Researcher: The target is the Fe2OG dioxygenase domain of Syncc9605_1577, a PKHD-type hydroxylase from Synechococcus sp.

Its sequence is: KVHSLLVSRSSAGESYGWHVDNPFSRNGRRDLSFTCFLSDEDSYEGGSLMIQTGGEDTKEFRLPPGQVVLYPSSTLHCVTPVLSGDRYVCVGWIES

The starting nanobody, numbered sequentially like the target, is: QLQLVESGGGLVQAGGSLRLSCTASGRPYSMGWFRQGPGKEREFVARIKINDGKTYYADSVKGRFTISRDNAKNTLYLQMNSLKSEDTAVYYCAAIELSTGGGRKLTASWGKGTRVTVSS

Predicted complex (target, then binder):
Amino acid sequence: KVHSLLVSRSSAGESYGWHVDNPFSRNGRRDLSFTCFLSDEDSYEGGSLMIQTGGEDTKEFRLPPGQVVLYPSSTLHCVTPVLSGDRYVCVGWIES
Amino acid sequence: QLQLVESGGGLVQAGGSLRLSCTASGRPYSMGWFRQGPGKEREFVARIKINDGKTYYADSVKGRFTISRDNAKNTLYLQMNSLKSEDTAVYYCAAIELSTGGGRKLTASWGKGTRVTVSS
């Protein structure tokens, strides 16, 4: 069950530090988080979604428009600084 | 955070070559080159990921420019060949620091820039 959809815009200089998502919202549990990329890859630089996978290993996601990354809401993640252009994504949560 | 110092800019004739350097004070997650031409917005040129060496280029420079890094010298290079007047710009080195360990760094750093002028 998808809930709490949000379109987010990040412009040059903006980032989102390392965090985990809140496990609860007024709309339900946040069991999974997702990010759907909306901006063309060549319209911005930086702004990578970084997801901690195990130990200190991370994976970088900076995907074409329409692609979705799904990850447990308890996962440590960040968005690296946008160096140029505008990053648009749709984020949301899933209650299983 | 990182100190980034560019060098190698100058005046060069169209069709010529130039090699830019950027020395970093630390070890970033990724480094890249951007440029800003007269009356234009800053634009991406090239980027390299330090850990795996994977490179990315703007379409306007593919086949003409090569980004590389000398890990021993902690130095980023941009080899620019077949230069055109459209390549005239101030070239900036940029770096992203990222770690999940102690301190949890997430910062961007920029150099002061080096001017490249391509004359006809």

Where is the site?

Modeller: It spans strands and loops, combining the target's hydrophobic W18, M50, L76, P81 and L83 with its acidic E45 and E60. Every structure and outcome here is computed, and none comes from a binding measurement.

Researcher: Take changes and unlabelled residues as the binder's. L106 lies against target C78, T80 and P81. What does L106P do?

Modeller: It ranks far better and becomes the template, the design that subsequent changes build on. Proline keeps those partners, although L98, T100 and R104 lose contacts. Its ring may hold the loop in a shape that suits the site.

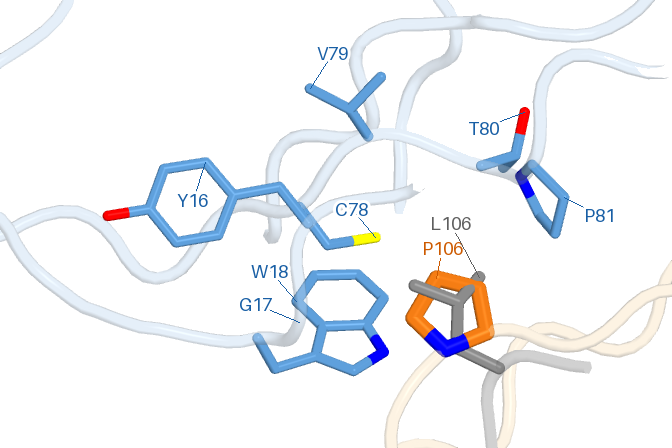
L106P near target W18, C78, T80 and P81, with the old side chain gray, the new one orange and target residues blue. Dashes in these pictures mark polar contacts in a single prediction; only those that persist from model to model count as bonds in the text.

Researcher: T100 touches target W18, while G102 has no steady partner. What about T100P+G102R?

Modeller: The pair is predicted to stabilize the complex and is carried forward. P100 stays on target W18, R102 reaches target V20 and L76, and G103 and R104 gain backbone hydrogen bonds to target W18's backbone. The added packing and pairing probably help, though neither change can be credited alone.

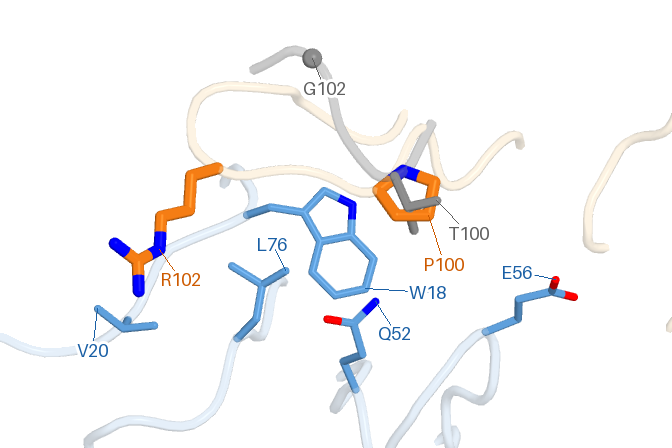
T100P+G102R with target W18, V20 and L76.

Researcher: I96 rests on target T80 and L83, and S99 has a backbone hydrogen bond with target W18. How does I96Y+S99W fare?

Modeller: It ranks worse, so the template stands. Y96 trades target L83 for P81, and W99 meets target W18, T58 and L76, but Y29 loses target E60. The larger rings may push the binder out of position.

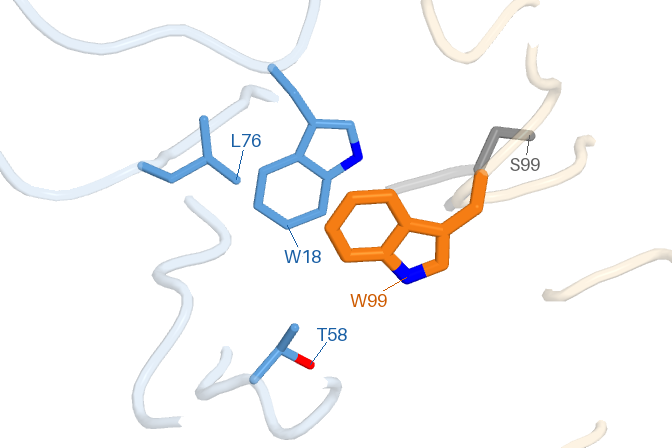
S99W among target W18, T58 and L76.

Researcher: R47 forms a salt bridge with target E45, near the positive target R62, and R104 pairs with target W18's backbone. And R47K+R104W?

Modeller: That is computed to be unfavorable. K47 keeps both charge interactions, but W104 only grazes target W18, and S99, P100 and R102 lose contacts. This suggests a disturbed loop, without separating the two changes.

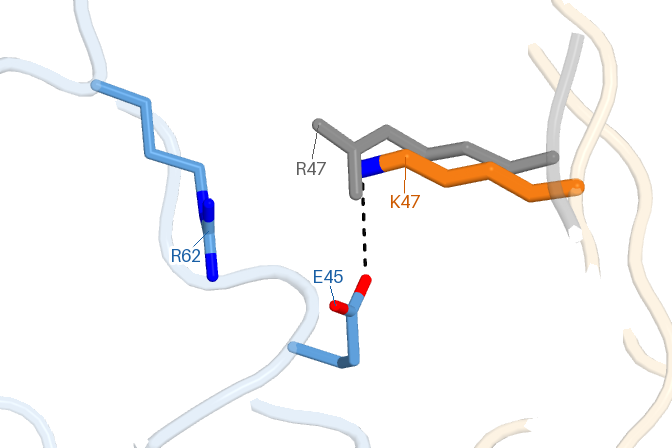
R47K beside target E45 and R62.

Researcher: K49 makes a salt bridge to target E60, while L98 touches target M50 and has a backbone bond with target W18. What follows from K49N+L98Y?

Modeller: The design ranks worse. N49 offers target E60 only a hydrogen bond. Y98 contacts target W18, M50 and T58, hydrogen bonding to the last, but S99, R102 and K105 lose contacts. The new packing apparently cannot repay those losses and the missing charge.

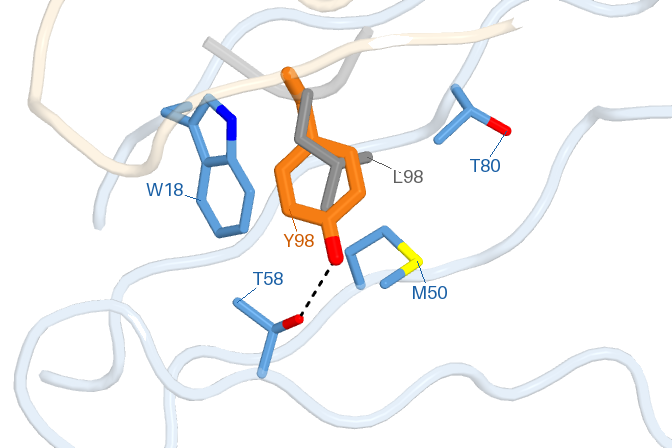
L98Y with target W18, M50 and T58.

Researcher: Consider R102P+R104A, where R102 covers target V20 and L76 and R104 bonds to target W18.

Modeller: It is predicted to destabilize the complex. A104 preserves the backbone bond, but P102 keeps only target L76, and P100 leaves target W18. Shorter side chains may cover this patch less well.

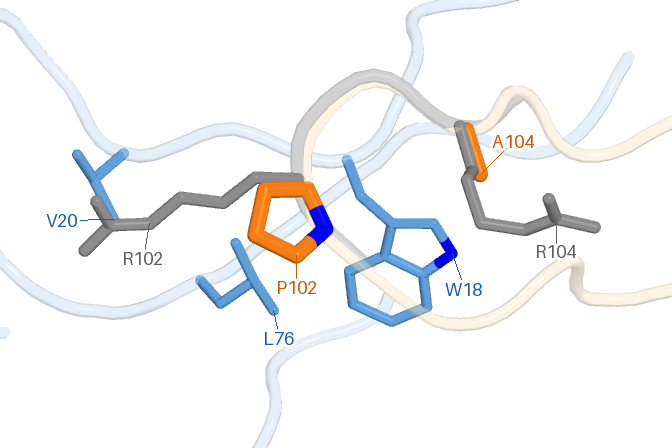
R102P+R104A near target W18, V20 and L76.

Researcher: K105 lies on target G17, beside R104's bond to target W18. How about R104S+K105G?

Modeller: This ranks worse. Both new residues merely brush the target, S99 and G103 lose their bonds to target W18, and R102 leaves target L76. Serine and glycine plausibly make the loop too flexible.

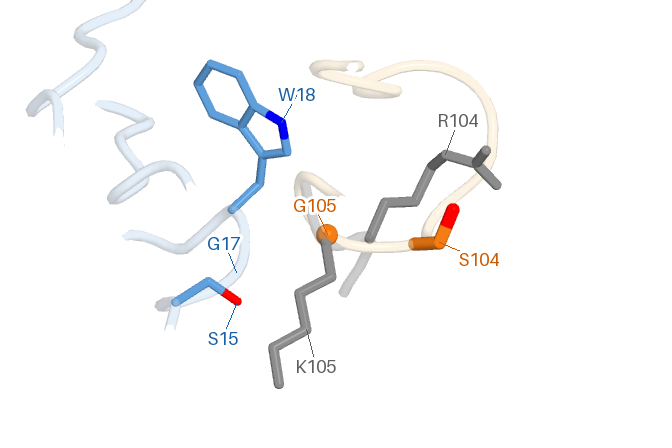
R104S+K105G with target S15, G17 and W18.

Researcher: K54 has no lasting target contact, and P100 sits on target W18. What does K54S+P100V give?

Modeller: It is computed to be favorable and becomes the template. S54 still has no steady partner, and V100 still touches target W18, so the contacts do not explain the gain.

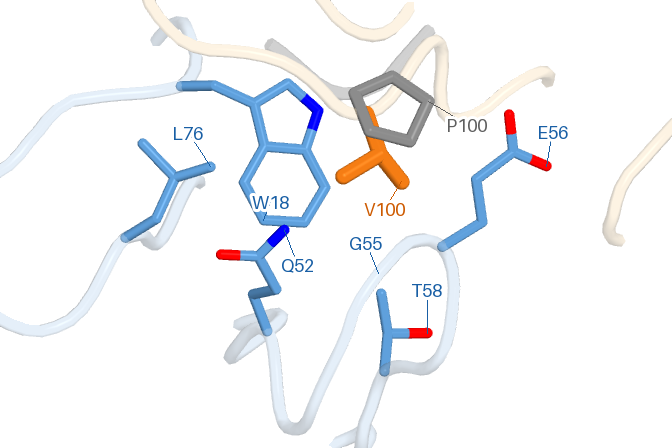
P100V near target W18, Q52, E56 and T58.

Researcher: Y29 lies against target M50 and hydrogen bonds to target E60, which is also K49's salt bridge partner. What about Y29I+K49E?

Modeller: It ranks far worse, and the binder cannot be placed reliably, so its contacts are unknown. Removing the hydroxyl while putting a negative charge near target E60 probably undermines this part of the site.

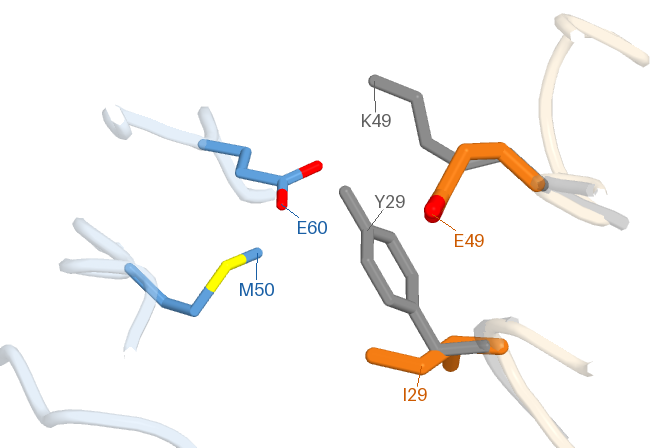
Y29I+K49E laid onto the earlier design's pose, beside target M50 and E60.

Researcher: S99 and V100 both engage target W18, by a backbone bond and by packing respectively. And S99P+V100P?

Modeller: The pair is computed to be unfavorable. P99 keeps its bond, but P100 hardly reaches target W18, and L98 swaps its bond there for packing. Although P106 gains a bond to target S15, adjacent prolines may restrict the loop too much.

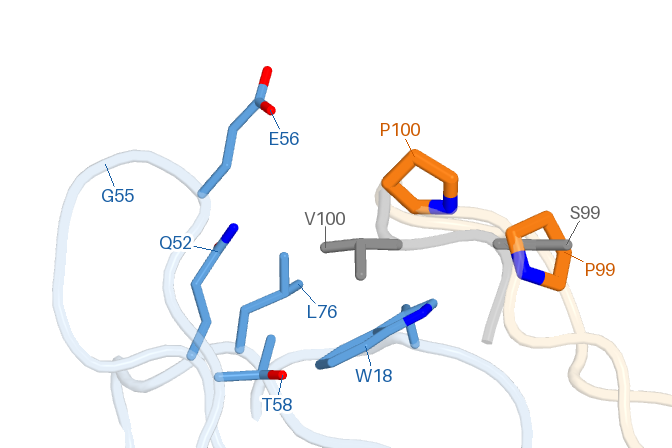
S99P+V100P with target W18, E56, T58 and L76.

Researcher: T107 skims target P81, and A108 rests on it. How does T107K+A108F compare?

Modeller: It is predicted to destabilize the complex greatly. K107 finds no steady partner. F108 covers target P81 and L83, but I96 loses target T80 and L83, and F34 loses target E45. The ring may crowd its neighbors out, though the lysine could contribute.

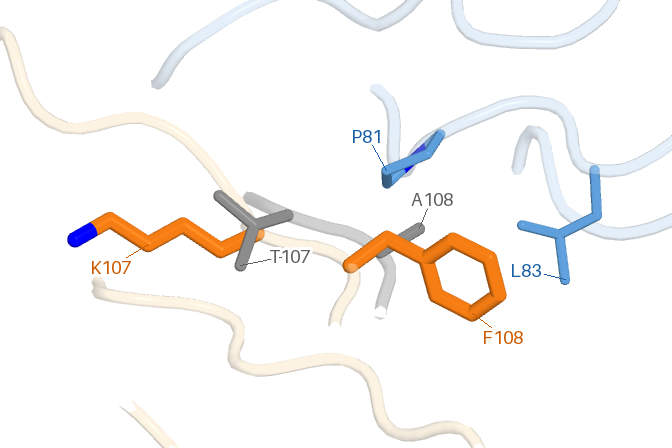
T107K+A108F beside target P81 and L83.

Researcher: What of R102F+T107L, given R102's contact with target V20 and L76 and T107's light touch on target P81?

Modeller: It ranks about the same, and the template stays. F102 lies against target H19 and L76, while L107 remains peripheral. Position 102 seems to need packing surface more than positive charge.

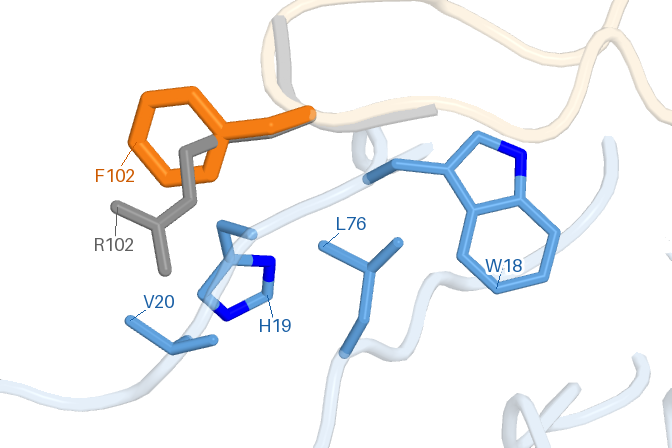
R102F among target H19, V20 and L76.

Researcher: Y29 contacts target M50 and E60, and G101 grazes target W18 and L76. What happens with Y29K+G101W?

Modeller: That design ranks far worse. K29 keeps target M50 and forms a salt bridge with target E60, while W101 still scarcely touches anything. V100 gains contacts, but L98 loses its bond to target W18. Losing the ring at 29, glycine's flexibility at 101, or both could be responsible.

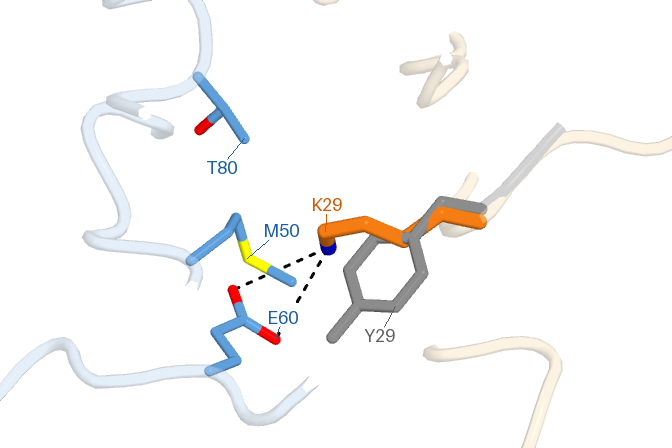
Y29K with target M50, E60 and T80.

Researcher: V100 sits against target W18. Does V100I matter?

Modeller: It is computed to be neutral, so valine remains. Isoleucine also reaches target E56 and T58, which shows that more contact need not improve a ranking.

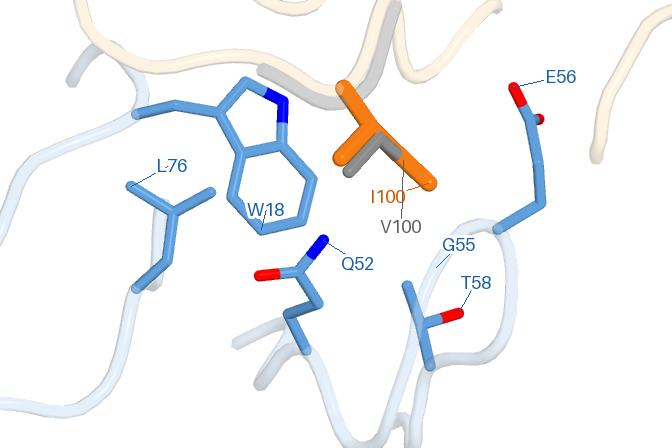
V100I near target W18, E56 and T58.

Researcher: R104 pairs with target W18 through the backbone. What does R104I do alone?

Modeller: It ranks worse. That bond survives and V100 gains contacts, but L98 exchanges its bond to target W18 for packing. Since every design replacing R104 has fallen behind, arginine may support the loop's shape in a way its own contacts do not reveal.

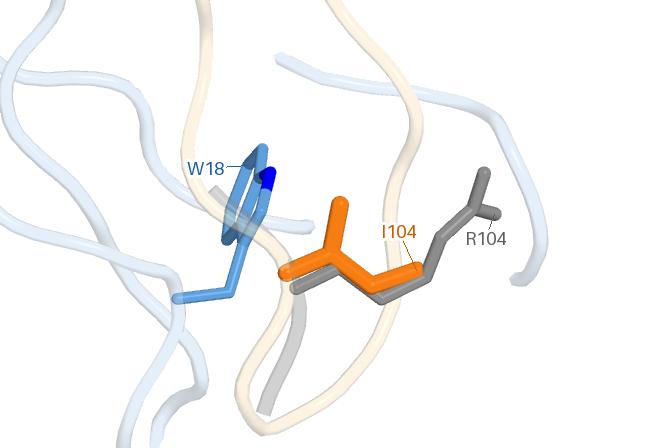
R104I beside target W18.

Researcher: Y56 hydrogen bonds to target D42. How about Y56F?

Modeller: The ranking is essentially unchanged, and the template keeps tyrosine. Phenylalanine has no steady target contact, so that bond probably contributes little, perhaps because water can replace it.

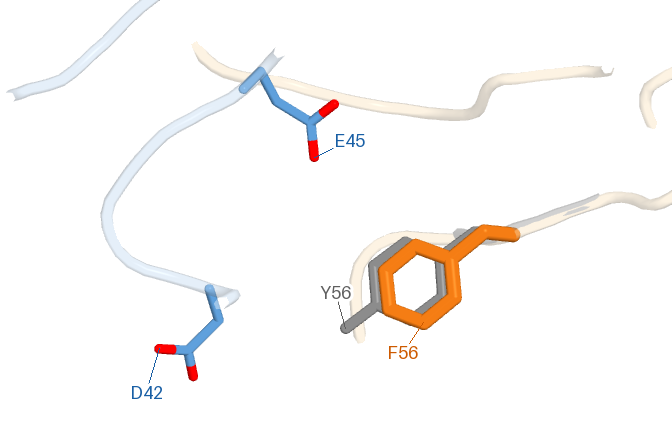
Y56F with target D42 and E45.

Researcher: And R102D, where arginine lies across target V20 and L76?

Modeller: It is predicted to destabilize the complex. Aspartate makes no lasting contact, and G103 loses its bond to target W18. A short, charged side chain probably cannot cover this hydrophobic patch as arginine's long stem or phenylalanine's ring can.

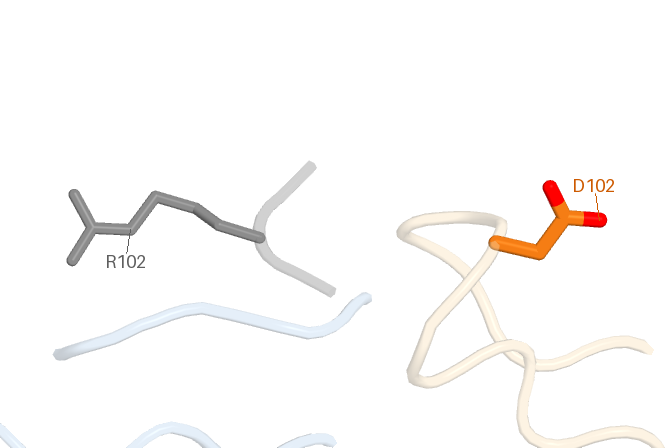
R102D with the old binder laid onto the new pose and no target residue close enough to draw.

Researcher: Y29 touches target M50 and bonds to target E60. What does Y29R give?

Modeller: It is computed to be unfavorable. Arginine forms a salt bridge with target E60 but leaves target M50. As with lysine, charge appears to be no substitute for tyrosine's combination of ring and hydroxyl.

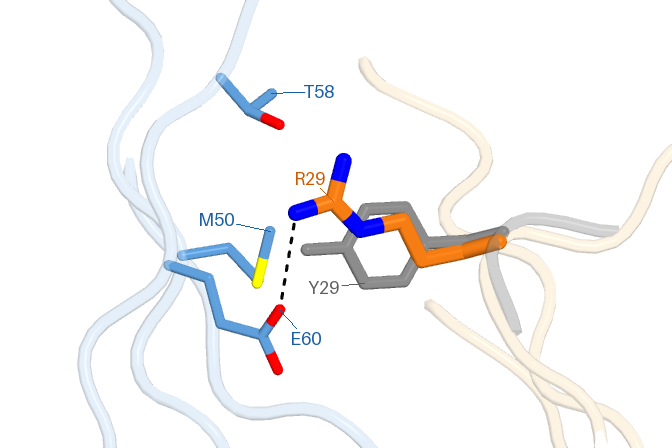
Y29R near target M50, T58 and E60.

Researcher: I96 covers target T80 and L83, and G101 brushes target W18 and L76. How does I96S+G101I fare?

Modeller: It ranks far worse. S96 only skims target L83, and I101 target W18. V100 gains target Q52, while L98 loses its bond to target W18. Lost hydrophobic packing and a less flexible turn are both plausible causes.

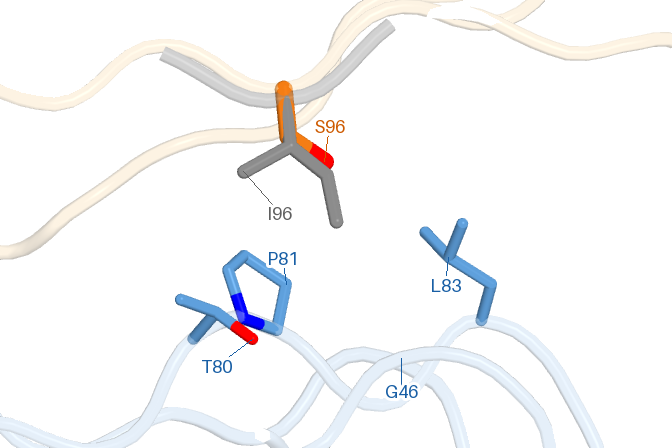
I96S with target T80, P81 and L83.

Researcher: Which design is best overall?

Modeller: The one carrying K54S+T100V+G102R+L106P, which ranks far better than the start and has a confidently predicted interface.

Its sequence is: QLQLVESGGGLVQAGGSLRLSCTASGRPYSMGWFRQGPGKEREFVARIKINDGSTYYADSVKGRFTISRDNAKNTLYLQMNSLKSEDTAVYYCAAIELSVGRGRKPTASWGKGTRVTVSS

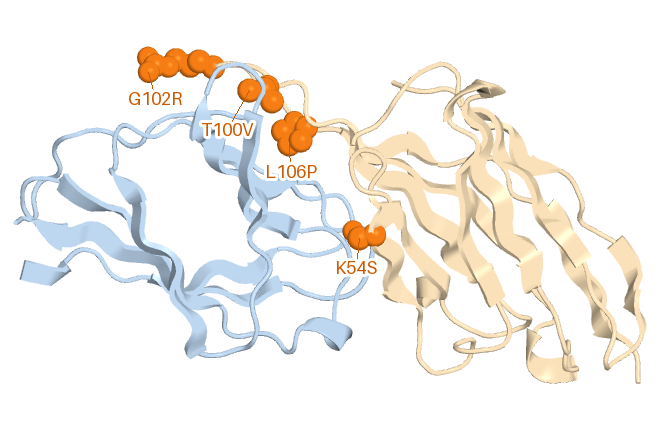
The whole final complex, with the target pale blue, the binder pale orange and side chains that differ from the start as orange spheres.

Researcher: What does this target want from a binder?

Modeller: The predictions favor a loop that makes backbone hydrogen bonds with target W18, through positions 98, 99, 103 and 104. Proline at 106, against target C78, T80 and P81, is the clearest single preference. Alongside it they favor valine or isoleucine at 100, arginine at 104, and a side chain at 102 large enough to lie on target L76, such as arginine or phenylalanine.

Around the loop, the favored arrangement has Y29 spanning target M50 and E60, with positive K49 and R47 facing target E60 and E45 respectively. Hydrophobic I96, F34 and W110 meet target L83, though the last two are never varied.

The predictions argue against aspartate at 102, isoleucine at 104 and trading the ring at 29 for a charge. Less certainly, because the changes come in pairs, they disfavor bulk at 101 or 108, aromatic rings at 98 or 99, replacing I96 or K49, glycine at 105, and consecutive prolines at 99 and 100.